The target was the UPF0235 protein DvMF_0151 from Nitratidesulfovibrio.

Target sequence: MGLPDSARPEWAAPAGEGQWAVLVRAVPGARKSACEGTADGRLKVRLAAPAVDNKANKALEEFVASALGMRRNRVRLVSGHTSRLKKLIVESDVEPSWGLLGTCGK

Starting antibody Fv, numbered sequentially along each chain: VH: QITLKESGPTLVKPTQTLTLTCTFSGFSLSASYMVASWIRQPPGKALEWLASIFTSGDKYNNPSLKSRLTVTKDTSKNQVVLTMTNMDPVDTATYYCARTGDGDDTLNGYDIWGQGTLVTVSS VL: DIQMTQSPSSLSTSVGDRVTITCRASQDLIGQLAWYQQKPGKAPKLLIYANAKLKSGVASRFSGSGSGTDFTFTISSLQPEDVATYFCQQDLNYRRTFGQGTKLEIK

Here is the predicted structure of the unmutated complex.
């Protein structure tokens, strides 16, 4: 299996040493968590979590970490705690395989 | 209406420790998600981020200054406090506290600033 | 660090003129950029966030545009009250960095 040829998605960028920003549009209260591609420059993520902000925020961090094959403490919500428009910081010394977030939960 | 106000000394001597307090009004630090930050501006120069503290208690300091900076919060007094050690004349600046908005309309950027306090470091 | 280079450093122009200020980032910001106005002796005031979104209560003559590393701030018709210094700021991570500012004056 070769390296991916695709460019970095429009919702991800390097954000410092070993850090990567991920812009998300979150939709809580889904039957199952899934990534739904790019919408308006953000990764759209439906979450199987109640629309109680703290639970949905934790569910988002866990789902993204699991999809990227990382421990959940490697993904932190840093902006948008009370908004559907969220910013995550992913801590990884190697650039994450962003393709895993293009189809997660399918 | 949410307001922020910086308080502390306006004149310090070289080597002294500066302590500045930011007091929030119209907003509870214990009840809301937000990020409080300290930013300074030397006269006629660019703004420089110093430190931030999140509602979670997470803290981040400017790496170029990190051994000199301590940021804390006291939710019972609705205050955020900056301590900066070993002051030098080059640290003369206006010091601001500001918050990062977390709603759809203010998600990115410092949406509310204090009026700032000029701190002069001189013998 | 993400470095922000702003141009020009100063600008003198006439009331009614279109003003354009540019900001370049050392890396792709994926639209995470803000613009501020600072009048003498006052704190900065947020005008534009997320590249092109106008903060509520800000006059419509102010706008932002751009993508990737290159961003533009525009005043469509300069008013006397717009005399100020303008700053861009990257908002991609928690370690936010600012452009050095553009001082805007009226001839």
């Amino acid at each position: 299996m070769g390296l991916p040829d695709s460019a970095r998605p429009e919702w991800a960028a390097p954000a410092g040493e070993g850090q990567w920003a991920v812009l998300v549009r979150a939709v809580p209260g889904a039957r199952k968590s899934a990534c739904e591609g790019t919408a308006d420059g953000r990764l759209k993520v439906r979450l199987a979590a109640p629309a109680v902000d703290n639970k949905a925020n934790k569910a988002l961090e866990e789902f993204v970490a699991s999809a990227l094959g990382m421990r959940r403490n490697r993904v932190r919500l840093v902006s948008g705690h009370t908004s559907r428009l969220k910013k995550l910081i992913v801590e990884s010394d190697v650039e994450p395989s962003w393709g895993l977030l293009g189809t997660c939960g399918k | 209406q949410i307001t922020l106000k910086e308080s502390g000394p306006t004149l310090v001597k070289p080597t002294q420790t500066l302590t500045l307090t930011c007091t929030f009004s119209g907003f509870s630090l214990s009840a809301s998600y937000m990020v409080a930050s300290w930013i300074r501006q030397p006269p006629g120069k660019a703004l420089e981020w110093l430190a931030s503290i999140f509602t979670s208690g997470d803290k981040y300091n400017n790496p170029s200054l990190k051994s000199r900076l301590t940021v804390t919060k006291d939710t019972s007094k609705n205050q955020v406090v900056l301590t900066m050690t070993n002051m030098d004349p080059v640290d003369t600046a206006t010091y601001y506290c500001a918050r990062t908005g977390d709603g759809d309309d203010t998600l990115n950027g410092y949406d509310i600033w204090g009026q700032g306090t000029l701190v002069t470091v001189s013998s | 660090d993400i470095q922000m280079t702003q141009s020009p450093s100063s600008l003198s122009t006439s009331v009614g003129d279109r003003v354009t200020i540019t900001c370049r980032a050392s890396q792709d910001l994926i639209g995470q950029l803000a613009w501020y106005q600072q009048k003498p002796g006052k704190a900065p005031k947020l005008l534009i966030y997320a590249n092109a979104k106008l903060k509520s209560g800000v006059a419509s003559r102010f706008s932002g545009s751009g993508s990737g590393t290159d961003f533009t701030f525009t005043i469509s018709s300069l008013q006397p009250e717009d005399v100020a210094t303008y700053f861009c700021q990257q908002d991609l991570n928690y370690r936010r960095t600012f452009g050095q500012g553009t001082k805007l004056e009226i001839k």

All structures and mutation effects described here came from computational prediction, not measurement.

## Design 1

Heavy-chain L107Y with light-chain I30L and N93I ranked far below the starting design. The tyrosine lost the leucine's contact with target L85, and light-chain I93 rested against target A15 without the asparagine's hydrogen bond to its backbone. Light-chain L30 still covered target W11, A12, A13 and L23, so the other two mutations looked the likelier culprits.

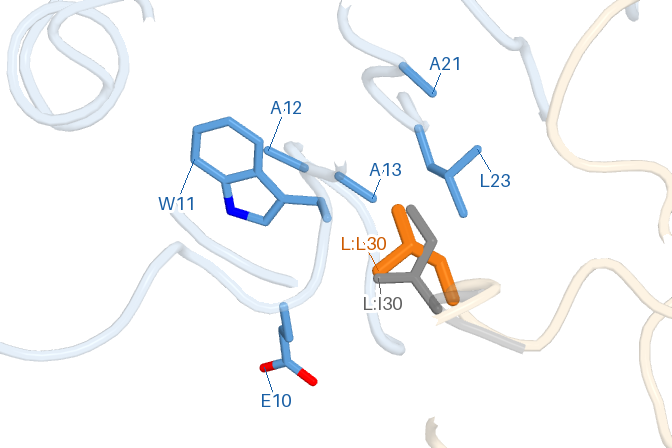
Light-chain I30L near target W11, A12, A13 and L23, with the old side chain gray, the new one orange and target residues blue. Here and below, any dashes link polar atoms that lie close in one sampled model; the text counts only contacts that most of the models share.

## Design 2

Light-chain L92I, Y94M and R95T came out ahead in the prediction and gave the new working design. Light-chain Y94 had only grazed target Q19, whereas the flexible methionine reached target V78, a plausible hydrophobic gain. Light-chain I92 kept target A21, traded A13 for A15 and lost a backbone hydrogen bond to K87; position 95 made no lasting contact either way. Heavy-chain F54 also picked up target H81. No mutation could be credited alone.

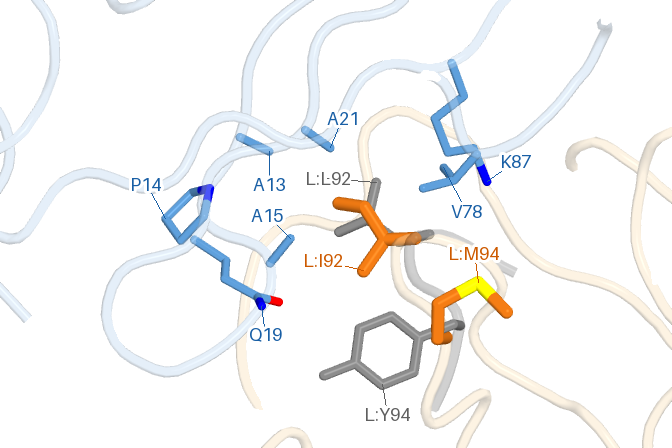
Light-chain L92I and Y94M among target A13, A15, Q19, A21 and V78.

## Design 3

Heavy-chain L107I plus light-chain D91N ranked lower than the working design. The isoleucine lost a backbone hydrogen bond to target S79 and only skimmed the surface. Light-chain N91 kept its backbone bond to target K87 but, being neutral, gave up the salt bridge, suggesting that the charge was useful.

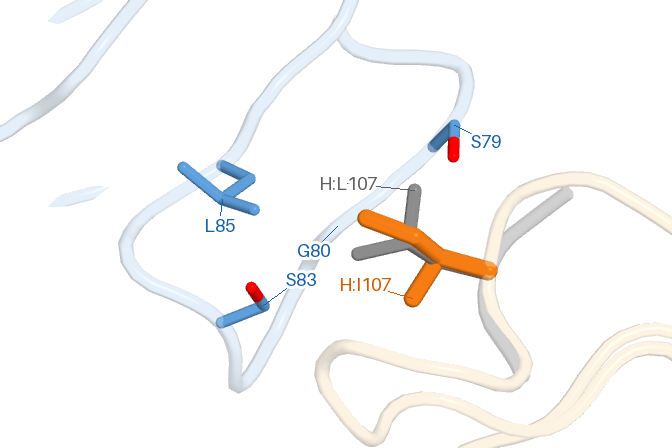
Heavy-chain L107I beside target S79, S83 and L85.

## Design 4

With heavy-chain L107D and light-chain I30K and D91S, the design fell far behind. The antibody could not be placed reliably, so its new contacts were unknown. Putting charges at two hydrophobic positions while removing the acidic partner of target K87 may have been too disruptive.

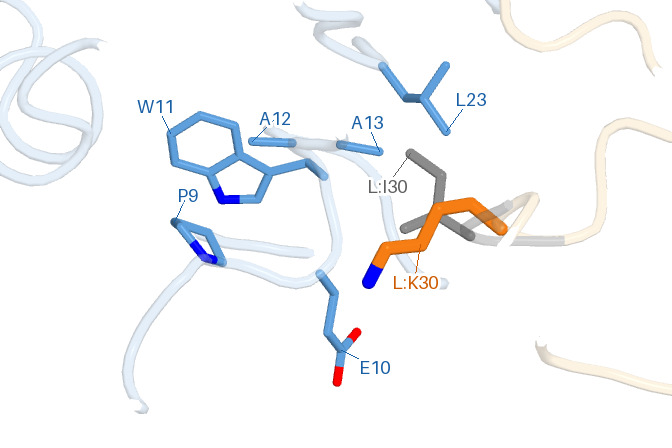
Light-chain I30K with target W11, A12, A13 and L23.

## Design 5

Light-chain D28T and I30N ranked much lower. Position 28 remained marginal, but light-chain N30 exchanged the isoleucine's packing against target W11, A12, A13 and L23 for a hydrogen bond to the E10 backbone, probably poor compensation for uncovering a nonpolar patch. Heavy-chain hydrogen bonds to target S79 and S83 also disappeared.

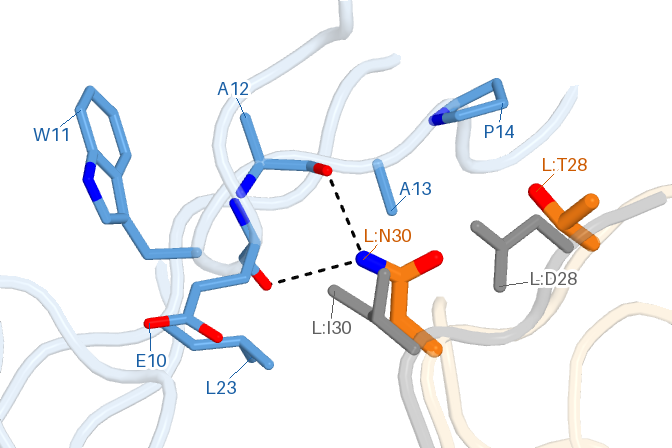
Light-chain I30N and D28T near target E10, W11, A13, P14 and L23.

## Design 6

Combining heavy-chain Y33D and D102G with light-chain I30K put the design far behind in the prediction. The antibody shifted, although heavy-chain D33 still lay against target H81. The glycine lost the aspartate's hydrogen bonds to target T82, and the lysine retained only target A13 from the nonpolar patch. Either loss could have contributed.

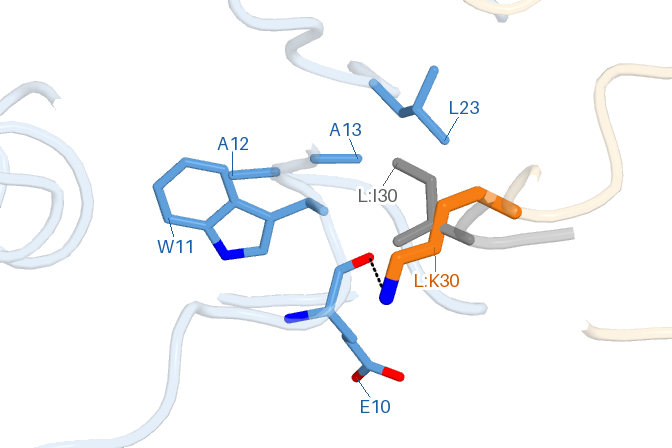
Light-chain I30K alongside target W11, A12, A13 and L23.

## Design 7

Heavy-chain Y60Q and D102L ranked far lower. The tyrosine had both hydrogen-bonded to and leaned on target R76, while glutamine held no stable contact. Leucine, similar to aspartate in size but nonpolar, merely brushed target H81 and T82, and the hydrogen bonds to T82 were gone. Filling that space was apparently no substitute for polar pairing.

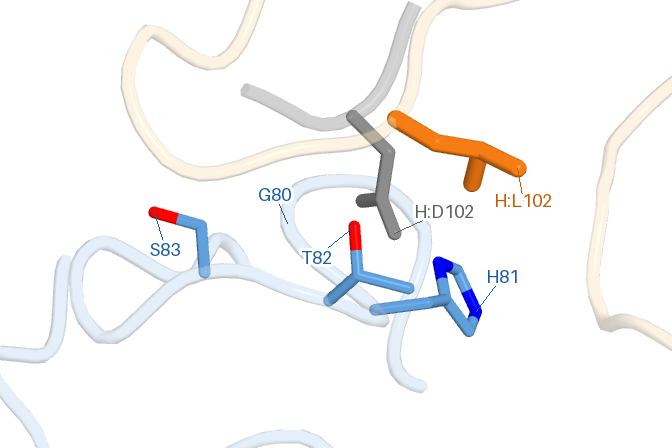
Heavy-chain D102L by target G80, H81, T82 and S83.

## Design 8

Heavy-chain Y60W with light-chain N93S ranked higher and became the working design. Tryptophan gave up the hydrogen bond to target R76 but spread its larger ring across R76, V78 and I89, while heavy-chain D58 gained a salt bridge to that arginine. Light-chain S93 stayed against target A15 without bonding to its backbone, and light-chain I92 moved from A15 back to A13. Broader packing on the target's strands seemed the likeliest benefit, though neither mutation was tested alone.

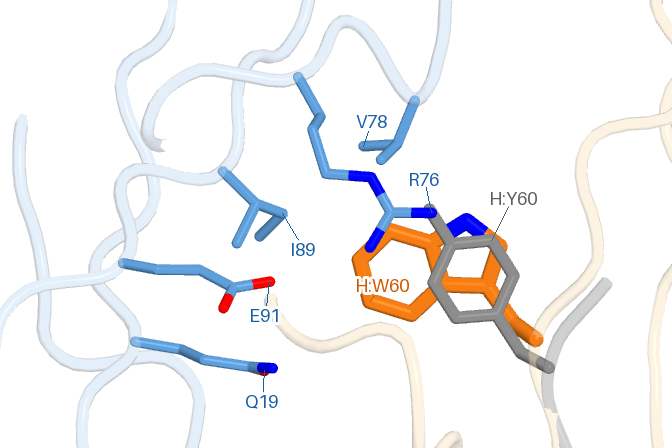
Heavy-chain Y60W with target R76, V78 and I89.

## Design 9

Heavy-chain F54L, W60F and D102G came out behind the new working design. Leucine lost the ring's contacts with target V78 and H81, and phenylalanine at position 60 only grazed target Q19 and R76. Glycine reduced the aspartate's network to a backbone hydrogen bond with target H81. All three side chains had shrunk, and each gave up contact.

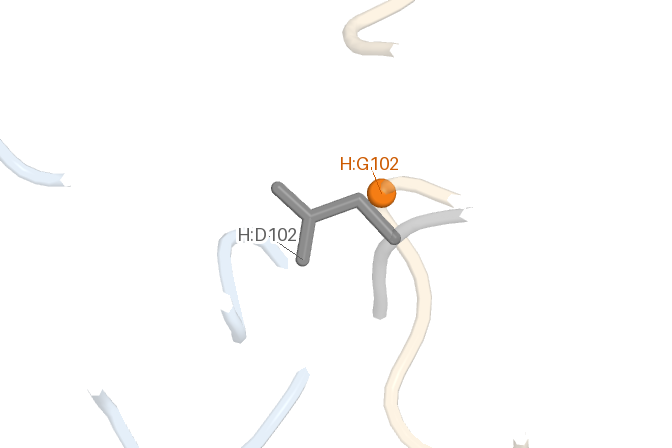
Heavy-chain D102G, with the old binder overlaid on the new pose and no target residue near enough to draw.

## Design 10

Heavy-chain G103L and N108E came out about level with the working design and were not kept. The leucine found no stable partner. The glutamate turned glancing contacts into a hydrogen bond with target S79 and a salt bridge with K87, so the contacts did not explain the lack of gain.

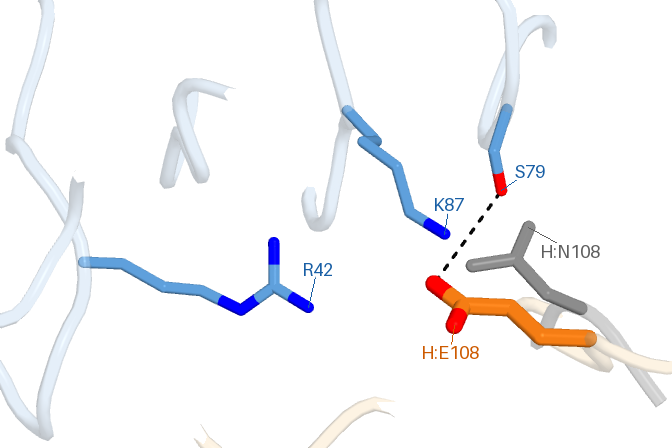
Heavy-chain N108E near target R42, S79 and K87.

## Design 11

Light-chain Q27V, S93L and M94F dropped the design far down the ranking. No trustworthy placement emerged. Valine could not have made the glutamine's side-chain hydrogen bond to the target P14 backbone, and the bulkier residues may have crowded target A15 and V78, but that remained conjecture.

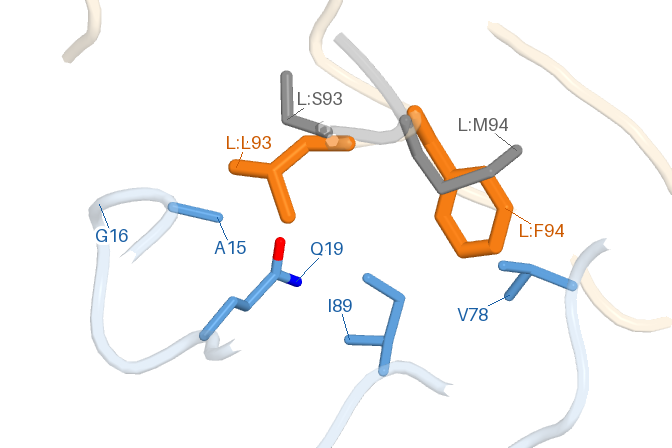
Light-chain S93L and M94F with target A15, Q19, V78 and I89.

## Design 12

Heavy-chain D105W and T106Q together with light-chain Q27F ranked lower. Heavy-chain position 105 still had no lasting contact, and the new glutamine reached target S83. That gain was perhaps outweighed as light-chain F27 let go of target P14 and heavy-chain D102 lost its backbone hydrogen bond to target T82.

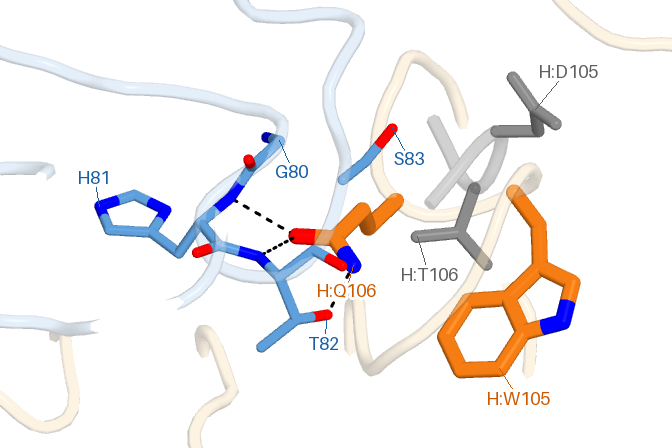
Heavy-chain T106Q and D105W near target H81, T82 and S83, with the old binder overlaid on the new pose.

## Design 13

The prediction put heavy-chain F54T with light-chain D28T far behind. Small, polar threonine lost the phenylalanine's packing against target V78 and H81, and the salt bridge from heavy-chain D58 to target R76 went too. Light-chain position 28 stayed peripheral, which pointed toward the missing ring, although D28T was never tested separately.

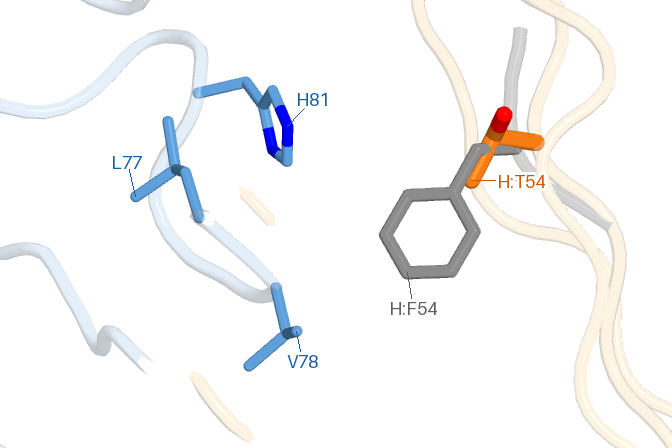
Heavy-chain F54T beside target L77, V78 and H81.

## Design 14

Heavy-chain N108H and light-chain Q27F came out behind. The histidine only brushed target R42, and the phenylalanine lay against target P14 without the glutamine's hydrogen bond. Light-chain I92 gained a backbone bond to target K87, but light-chain D91 lost its salt bridge there, and heavy-chain D102 lost bonds to the target H81 and T82 backbone. These polar losses plausibly explained the decline.

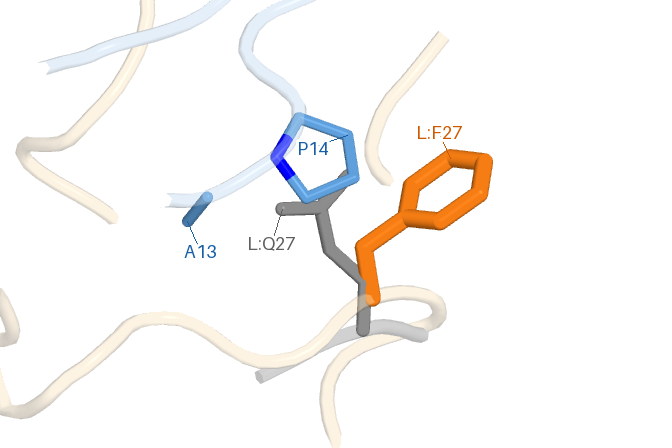
Light-chain Q27F next to target A13 and P14.

## Design 15

Light-chain I92Y and M94R ranked far lower. The complex was too uncertain for contacts to be read. Tyrosine may have been too large for the isoleucine's place against target A13 and A21, and charged arginine a poor replacement for methionine against target V78.

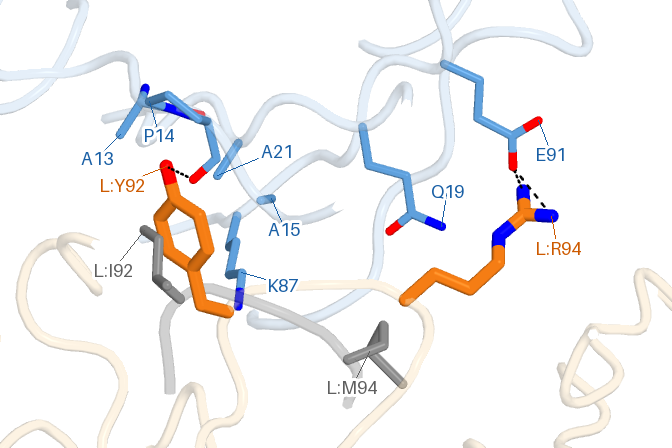
Light-chain I92Y and M94R with target A13, A15, Q19 and A21.

## The final design and the target's preferences

Design 8 was the best overall and ranked above the start, carrying heavy-chain Y60W and light-chain L92I, N93S, Y94M and R95T. Its interface was predicted with confidence.

Final sequence: VH: QITLKESGPTLVKPTQTLTLTCTFSGFSLSASYMVASWIRQPPGKALEWLASIFTSGDKWNNPSLKSRLTVTKDTSKNQVVLTMTNMDPVDTATYYCARTGDGDDTLNGYDIWGQGTLVTVSS VL: DIQMTQSPSSLSTSVGDRVTITCRASQDLIGQLAWYQQKPGKAPKLLIYANAKLKSGVASRFSGSGSGTDFTFTISSLQPEDVATYFCQQDISMTRTFGQGTKLEIK

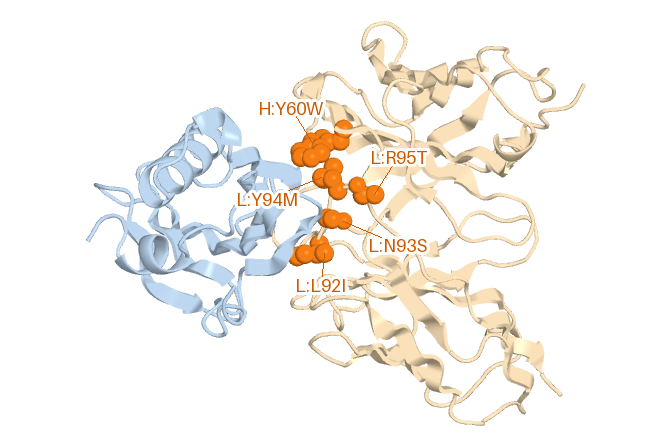
The final complex, with the target pale blue, the binder pale orange and side chains that differ from the start as orange spheres.

Because mutations always came in groups, the preferences at single positions remained inferences. On the heavy chain, the predictions favored large aromatics, F54 and W60, over target R76, V78, H81 and I89. They also favored acidic partners, with heavy-chain D58 pairing with target R76 and heavy-chain D102 hydrogen-bonding to the target loop at H81 and T82.

On the light chain, they favored medium-sized hydrophobic residues: I30 on the target patch around W11 and L23, I92 on target A13 and A21, and M94 on target V78. Around these sat light-chain Q27, bonded to the target P14 backbone, a small light-chain S93 against target A15, and light-chain D91, paired with target K87.

Designs ranked lower when they shrank those aromatics, removed the polar partners of target P14, T82 or K87, made light-chain position 30 polar or charged, or added bulk across light-chain positions 92 to 94.